# An antibody Fv against a halobacterial DUF2249 domain

The site on this DUF2249 domain-containing protein from Halobacteria mixes nonpolar side chains with histidines and glutamates, mostly on helices. A binder has to cover the nonpolar patches while accommodating polar and charged groups that are costly to strip of water.

Target sequence: MNVQVMPATTIDLRETPPPERHSKIHDSFEALSSGETLRIINDHEPKPLFYEMQAEVEAFDAANYQCEQDGPQKFVADLPKQ

Starting Fv: VH: QVQLVQSGGGVVQPGRSLKLSCLASGYFFIWMKMNWVKQRPGRGLEWIGRIYWSSGKTHYNQDFKDRFTISRDKSKNTLYLQMNSLRPEDTAVYYCARLRKRYFKDWGQGTLVTVSS VL: DIQMTQSPSTLSASVGDRVTITCKASENINKHLSWYQQKPGKAPKLLIYGASTLQTGVPSRFSGSGSGTDFTLTISSLQPDDFATYYCGQSNESSSTFGQGTKVEVK

Backbone model:
Amino acid sequence: MNVQVMPATTIDLRETPPPERHSKIHDSFEALSSGETLRIINDHEPKPLFYEMQAEVEAFDAANYQCEQDGPQKFVADLPKQ
Amino acid sequence: QVQLVQSGGGVVQPGRSLKLSCLASGYFFIWMKMNWVKQRPGRGLEWIGRIYWSSGKTHYNQDFKDRFTISRDKSKNTLYLQMNSLRPEDTAVYYCARLRKRYFKDWGQGTLVTVSS
Amino acid sequence: DIQMTQSPSTLSASVGDRVTITCKASENINKHLSWYQQKPGKAPKLLIYGASTLQTGVPSRFSGSGSGTDFTLTISSLQPDDFATYYCGQSNESSSTFGQGTKVEVK
């Protein structure tokens, strides 16, 4: 049974201007402590972000990535740091 | 594939400054890590420093941090190396390189800087 | 700082020879070791990462081994295209270092 970790930080990309998104995602994840989770809210599942982090970010706990739809145009993705 | 095209080298007198450029093209990652590497004629590779593309955070080899500054312009997809107070021992080929996780996967073609008295 | 020491500095060999180059780290770097090939006038080229994983397109005569502090690059049967200088390297979050290089030249 997987116990879902409460996020240390949440970013709503739907409310973030596009030019600011990459920096905000990067800085928020890097600021996490080991064992913490960055939650992002988006209008679709952020698969390109997941694949980049899986390939490039050693601290990303890809095995415990989760994404659920929480309403119309609302996807909640949890990005754990290990 | 990431392609790295360098420019900005040349012959300069000691005490002068020079700014090298490295234009990156191809797919860009949020976690892109760009580096500069020095190679004196007939000598080995010497890491100068790196910049994390999204945050602009830098790390330097202590031998270089007082005279060399790494920066980037995200709108131009260009990495820079500012070299100040140049000395004859700064004569070298300078490479830009992209670090993927823990290894240098992509390299620029190199830029020759000659510092002559 | 992690220092990387390669040996030998220069190696004379003939086509067909088995060539072995070693790299020693000043502290444990697990398997976080990479090997690069450089020919005169050219940028370095990645050969091996993670101590033993061949980069795409690298001929199978190249192999890498080791972990901790002692690492080896082997060319099982040297080819004319393999005369070059080889570097080991390691990177962590805040720094990178290279070995001083091994020049493999015609005997």

All structures and effects described here are computed predictions, not measurements. Numbering is sequential along each chain, and binder residues are labelled VH or VL. Each design is made from, and compared with, the best so far, called the reference.

## CDR-H1 and CDR-H2 at the target helices

Tyrosine in place of VH Trp31 hurts predicted binding. The tryptophan lies against target Ile25, His26, Phe29, Met53 and Val57, and hydrogen-bonds to target Glu30 through its side chain and Glu52 through its backbone. With tyrosine, no reliable complex emerges. The smaller ring may fill this largely nonpolar patch poorly, and its hydroxyl cannot simply stand in for the indole NH.

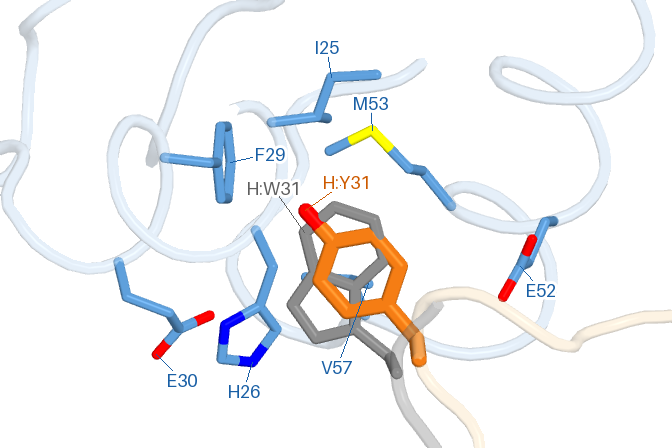
Tyrosine in place of VH Trp31 near target Ile25, Phe29, Glu30 and Met53, with the old side chain gray, the new one orange and target residues blue. The close-ups each come from a single predicted structure, whose polar contacts are dashed; a bond that most other predictions lack is treated as absent in the text.

With leucine in place of VH Phe29, the predicted binding outlook is positive. Both residues rest against target Glu52, so the contacts do not explain the gain, though leucine may fit beside the glutamate more easily than a rigid ring. This design becomes the reference.

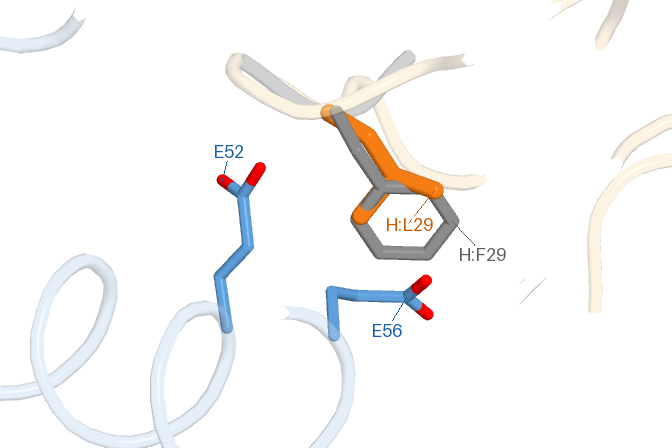
Leucine in place of VH Phe29, with target Glu52 and Glu56.

With glutamine in place of VH Ser54, in CDR-H2, the modelled complex is less stable. Serine touches target His26 and hydrogen-bonds through its backbone to target Ser23, and glutamine still engages both. However, VH Ile30 trades its packing and backbone hydrogen bond with target Glu52 for contact with Ser23. VH Trp31 gains contacts with target Glu52 but leaves Ile25. In this setting, the longer side chain appears to shift CDR-H1.

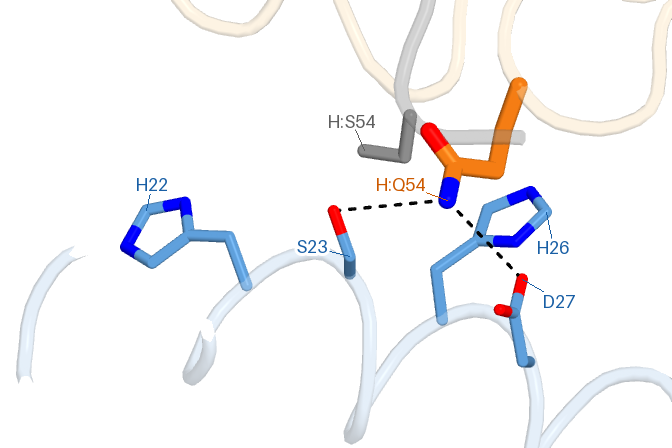
Glutamine in place of VH Ser54, with target His22, Ser23, His26 and Asp27.

Tyrosine in place of VH Phe28 greatly weakens predicted binding. The phenylalanine leans on target His22, and the mutant has no dependable placement on the target. Only a hydroxyl is added, suggesting that the ring tip lacks room or a polar partner.

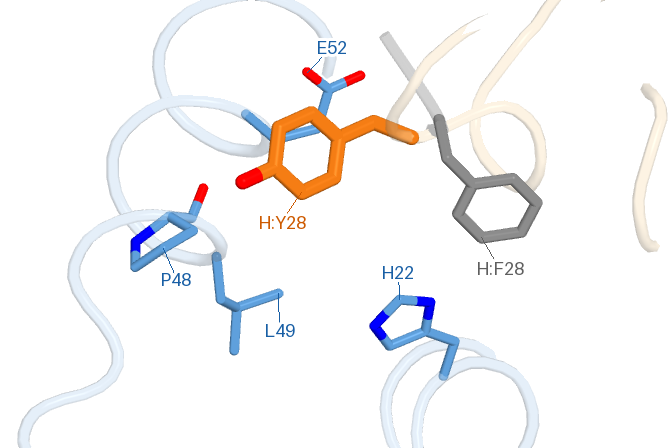
Tyrosine in place of VH Phe28, with target His22, Pro48, Leu49 and Glu52.

For tyrosine in place of VH Phe28, leucine in place of VH Met32 and glutamine in place of VH Ser54, the predicted outlook is strongly negative. The docking is again uncertain. Since the tyrosine does this by itself, little can be concluded about VH position 32, where methionine has no consistent target contact.

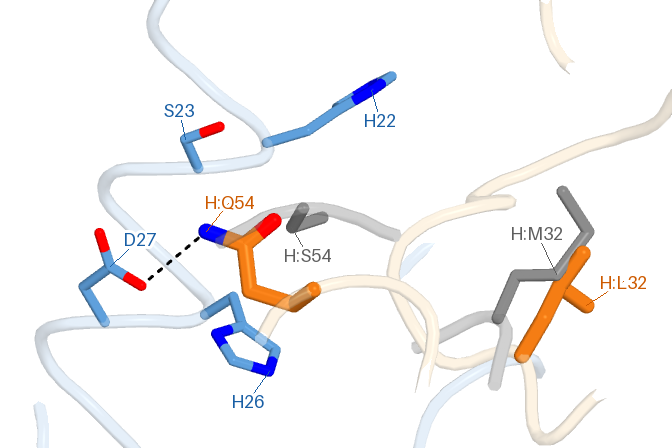
Glutamine in place of VH Ser54 and leucine in place of VH Met32, with target Ser23 and His26.

## CDR-H3, the acidic edge and the neighbouring loops

With isoleucine in place of VH Leu29, asparagine in place of VH Tyr52 and asparagine in place of VH Arg98, the complex is predicted to be much less stable. In the reference, these residues respectively pack against target Glu52, graze His26 and form a salt bridge with Glu56. No clear binding mode remains. Losing the charge pair is a plausible cause, but it is not tested separately.

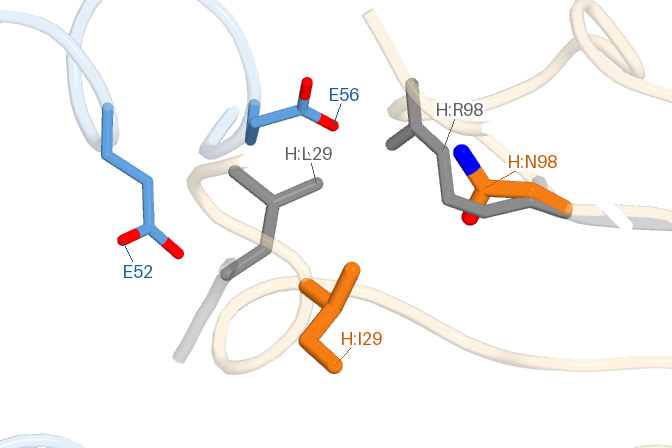
Isoleucine in place of VH Leu29 and asparagine in place of VH Arg98, overlaid on the reference pose beside target Glu52 and Glu56.

Leucine in place of VH Arg102 severely hurts predicted binding. The arginine lies along target Glu58, a loop residue, and forms a salt bridge with it. Leucine offers nothing to a carboxylate, and the model cannot place the mutant confidently. This single mutation suggests that the charge pair helps anchor CDR-H3.

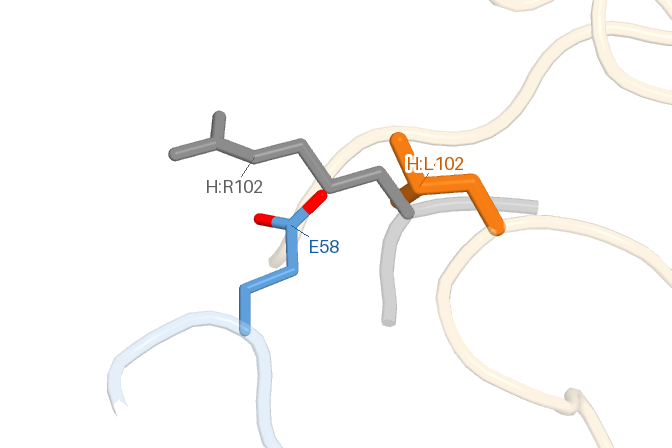
Leucine in place of VH Arg102, with target Glu58.

Histidine in place of VH Ser54 has a negative predicted outlook. It touches target Ser23 and His26 and gains a hydrogen bond to Asp27, but gives up the backbone bond to Ser23. VH Phe28 gains contact with target Pro48, Leu49 and Glu52, while VH Leu29 and Ile30 lose their hold on that glutamate. The new contacts apparently do not repay the disturbance to CDR-H1.

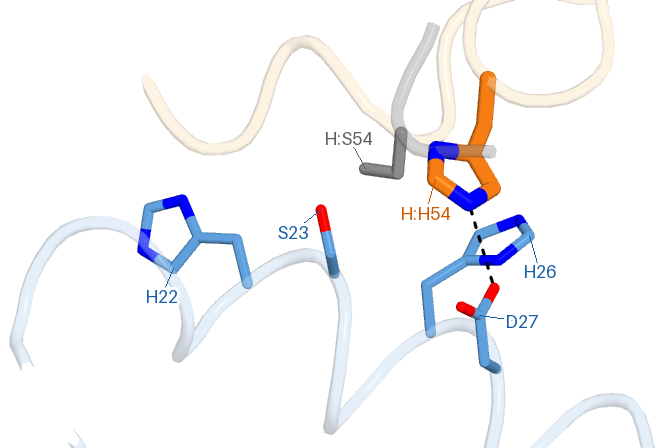
Histidine in place of VH Ser54, with target Ser23, His26 and Asp27.

With tryptophan in place of VH Tyr27, phenylalanine in place of VH Leu29 and arginine in place of VH Ile30, the modelled complex is far less stable. Its arrangement is unresolved. VH Tyr27 has no regular target contact, and the phenylalanine reverses the earlier gain. VH Ile30 sits against target His22, His26 and Glu52, where a long, charged side chain may fit badly, although the effects cannot be separated.

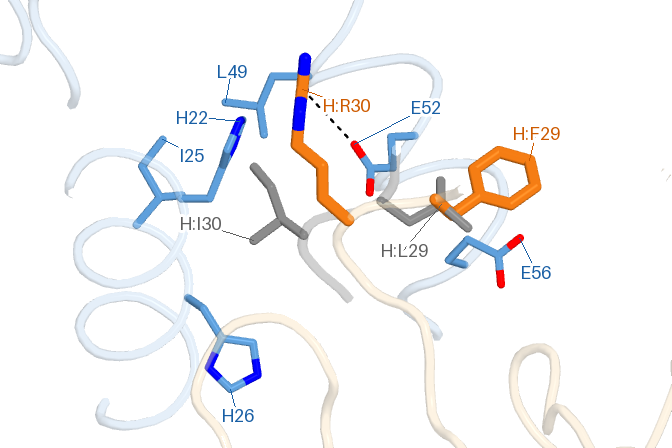
Arginine in place of VH Ile30 and phenylalanine in place of VH Leu29, with target His22, His26 and Glu52.

Combining methionine in place of VH Leu29, leucine in place of VH Ser54 and leucine in place of VH Arg102 sharply reduces predicted binding. No credible docking is found. Removing the arginine that pairs with target Glu58 is already sufficient for that, so the other mutations cannot be judged.

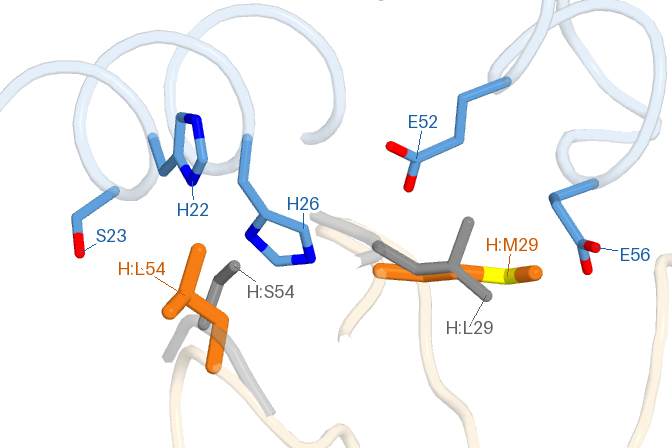
Leucine in place of VH Ser54 and methionine in place of VH Leu29, with target Ser23, His26 and Glu52.

For isoleucine in place of VH Leu29, methionine in place of VH Arg100 and glycine in place of VH Lys101, the computed outlook is very poor. In the reference, the arginine forms a salt bridge with target Glu56, and the lysine lies against Glu56 and Glu58. The mutant has no well-defined position, perhaps because CDR-H3 loses positive charge facing these acids and becomes more flexible.

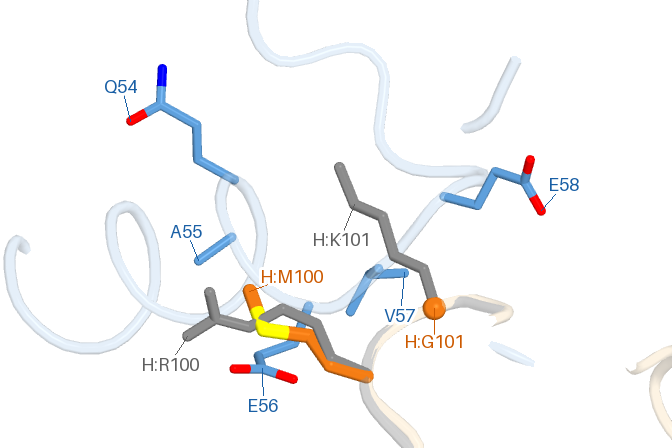
Glycine in place of VH Lys101 and methionine in place of VH Arg100, overlaid on the reference pose beside target Glu56 and Glu58.

With glutamate in place of VH Arg100, predicted stability falls steeply. The residue that packs and pairs with target Glu56 now carries the same charge as that partner. Repulsion together with the lost salt bridge probably explains why no reliable complex is obtained.

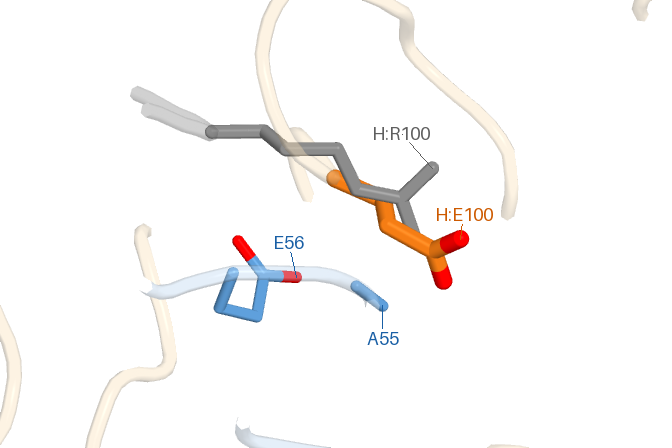
Glutamate in place of VH Arg100, with target Ala55 and Glu56.

Glutamate in place of VH Tyr27, glycine in place of VH Ser55 and asparagine in place of VH Arg100 together hurt predicted binding badly. The interface can no longer be modelled with confidence. Of the original residues, only the arginine engages the target firmly, as the serine merely brushes target His26 and Asp27. The missing salt bridge to target Glu56 is thus a likely contributor, though not an isolated one.

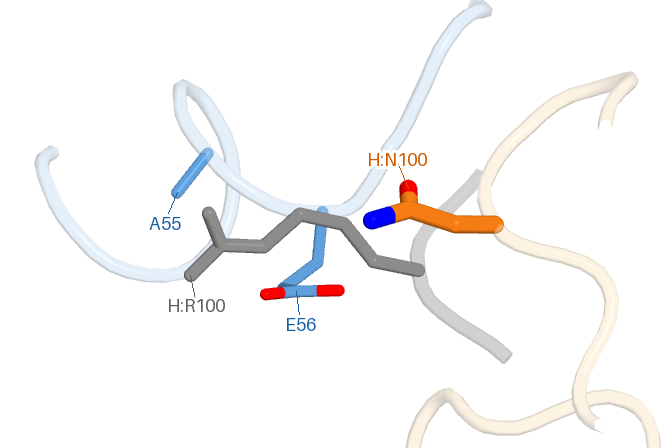
Asparagine in place of VH Arg100, with target Ala55 and Glu56.

## The VH loops around target His26 and Glu56

For leucine in place of VH Met32, glutamate in place of VH Tyr52 and glutamine in place of VH Ser54, the predicted outlook is strongly positive. Neither the leucine nor the glutamate holds a lasting target contact, whereas the tyrosine grazed target His26. The glutamine packs against target His22 and His26 without the serine's bond to Ser23, and VH Phe28 leaves His22. VH Ile30 keeps its backbone bond to target Glu52.

Glutamine alone was unfavorable, so its new neighbours may let it fit without displacing CDR-H1. The contacts do not fully explain the gain, and no single mutation can take the credit. All three are carried into the new reference.

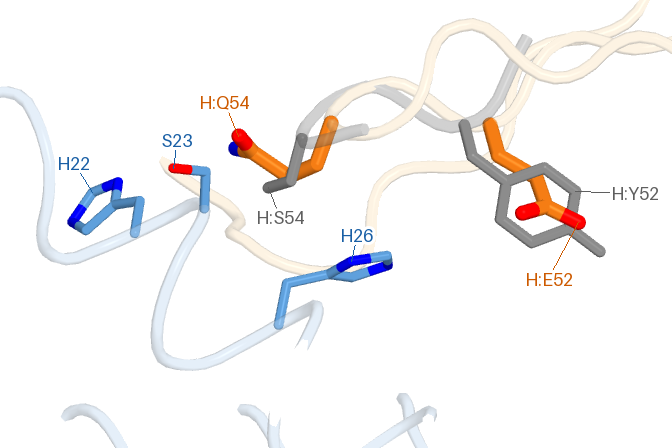
Glutamine in place of VH Ser54 and glutamate in place of VH Tyr52, with target His22, Ser23 and His26.

With glutamate in place of VH Trp31, alanine in place of VH Leu99 and methionine in place of VH Lys101, the complex is predicted to be far less stable. No trustworthy pose results. VH Leu99 only skims target Glu56, but the lysine lies against Glu56 and Glu58 and hydrogen-bonds to the backbone of target Gln54. Methionine cannot donate that bond, and glutamate brings charge to the tryptophan's nonpolar patch. Either could matter.

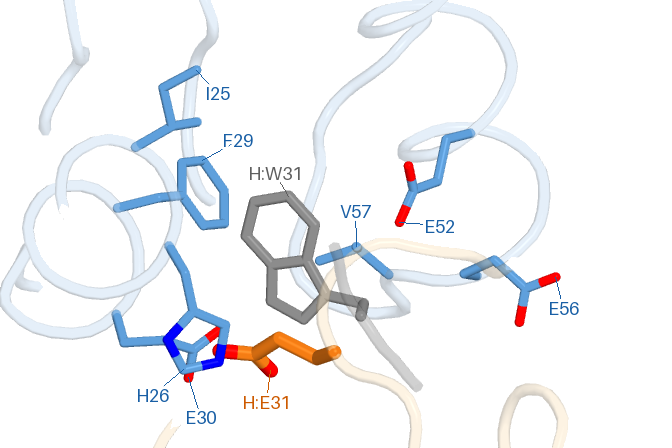
Glutamate in place of VH Trp31, overlaid on the reference pose beside target Ile25, Phe29, Glu30 and Val57.

Alanine in place of VH Phe28, isoleucine in place of VH Leu29 and phenylalanine in place of VH Trp31 together lower predicted binding. The alanine, like the ring it replaces, has only marginal contact, and the isoleucine keeps target Glu52 but loses Glu56. VH Phe31 retains most of the tryptophan's contacts, apart from target Ile25 and the hydrogen bond to Glu30.

Elsewhere, VH Lys101 gains a backbone hydrogen bond with target Glu56 and contact with Val57, and VL His32 hydrogen-bonds to target Glu58. These additions apparently fail to offset the losses. The complex stays defined here, unlike with tyrosine at VH position 31, hinting that a nonpolar ring is better tolerated, though the backgrounds differ.

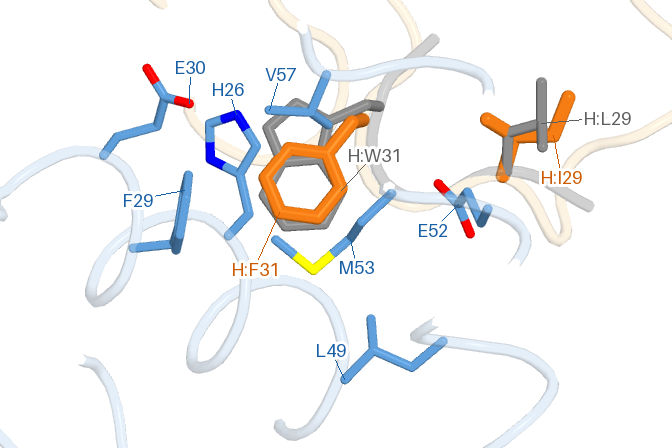
Phenylalanine in place of VH Trp31 and isoleucine in place of VH Leu29, with target Phe29, Glu30, Glu52 and Met53.

For asparagine in place of VH Leu29, aspartate in place of VH Gln54 and tryptophan in place of VH Arg100, the predicted outlook is strongly negative. The binding mode is indeterminate. The mutations alter the packing on target Glu52 and Glu56, shorten the side chain against target His22 and His26, and remove a salt bridge. Their shares are unknown, but each design lacking VH Arg100 has fared very poorly.

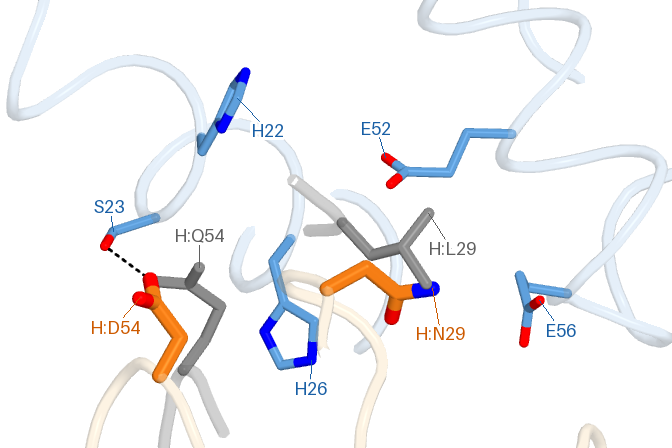
Aspartate in place of VH Gln54 and asparagine in place of VH Leu29, with target His22, His26, Glu52 and Glu56.

## CDR-L3

With glycine in place of VL Ser91, the modelled complex is about equally stable. Neither residue makes a persistent target contact, consistent with an interface carried by VH. The reference is unchanged.

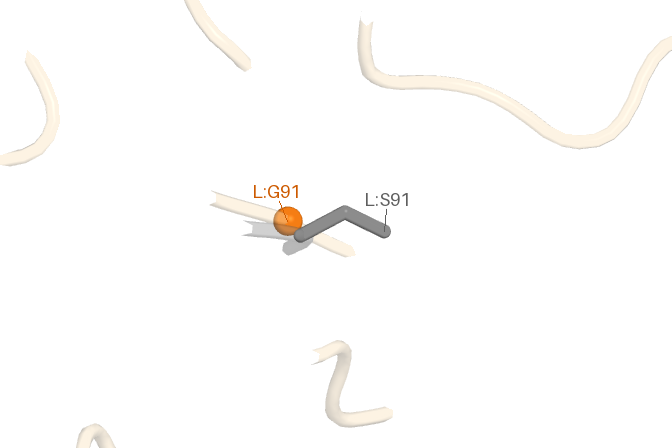
Glycine in place of VL Ser91, with no target residue close enough to be drawn.

## The interface as a whole

The best design carries VH Leu29, Leu32, Glu52 and Gln54. It is predicted to bind far better than the starting Fv, with moderate confidence in the modelled interface.

Final Fv: VH: QVQLVQSGGGVVQPGRSLKLSCLASGYFLIWLKMNWVKQRPGRGLEWIGRIEWQSGKTHYNQDFKDRFTISRDKSKNTLYLQMNSLRPEDTAVYYCARLRKRYFKDWGQGTLVTVSS VL: DIQMTQSPSTLSASVGDRVTITCKASENINKHLSWYQQKPGKAPKLLIYGASTLQTGVPSRFSGSGSGTDFTLTISSLQPDDFATYYCGQSNESSSTFGQGTKVEVK

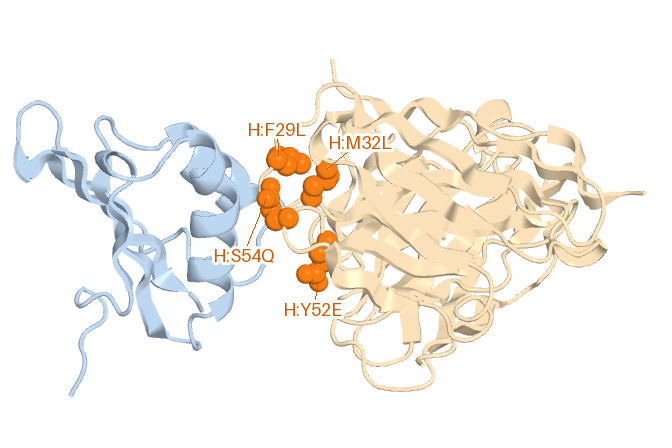
The final complex, with the target pale blue, the binder pale orange and side chains that differ from the start as orange spheres.

On the helical face, the predictions favor tryptophan at VH position 31, which covers the patch around target Ile25, Phe29 and Met53 while donating a hydrogen bond to Glu30. Beside it, they favor leucine over phenylalanine at VH position 29, and keeping VH Ile30 against target His22 and His26. Backbone hydrogen bonds from VH positions 30 and 31 to target Glu52 appear worth preserving. VH Gln54 is favored only in company with VH Leu32 and Glu52.

At the acidic edge, the predictions favor long, positively charged side chains: VH Arg98 and Arg100 for target Glu56, VH Arg102 for target Glu58, and VH Lys101 against both. Only VH Arg100 and Arg102 are tested singly. The predictions argue against neutralizing or reversing these charges, against tyrosine at VH position 28 or 31, and against CDR-H2 mutations that gain a local contact while pulling VH Ile30 off target Glu52.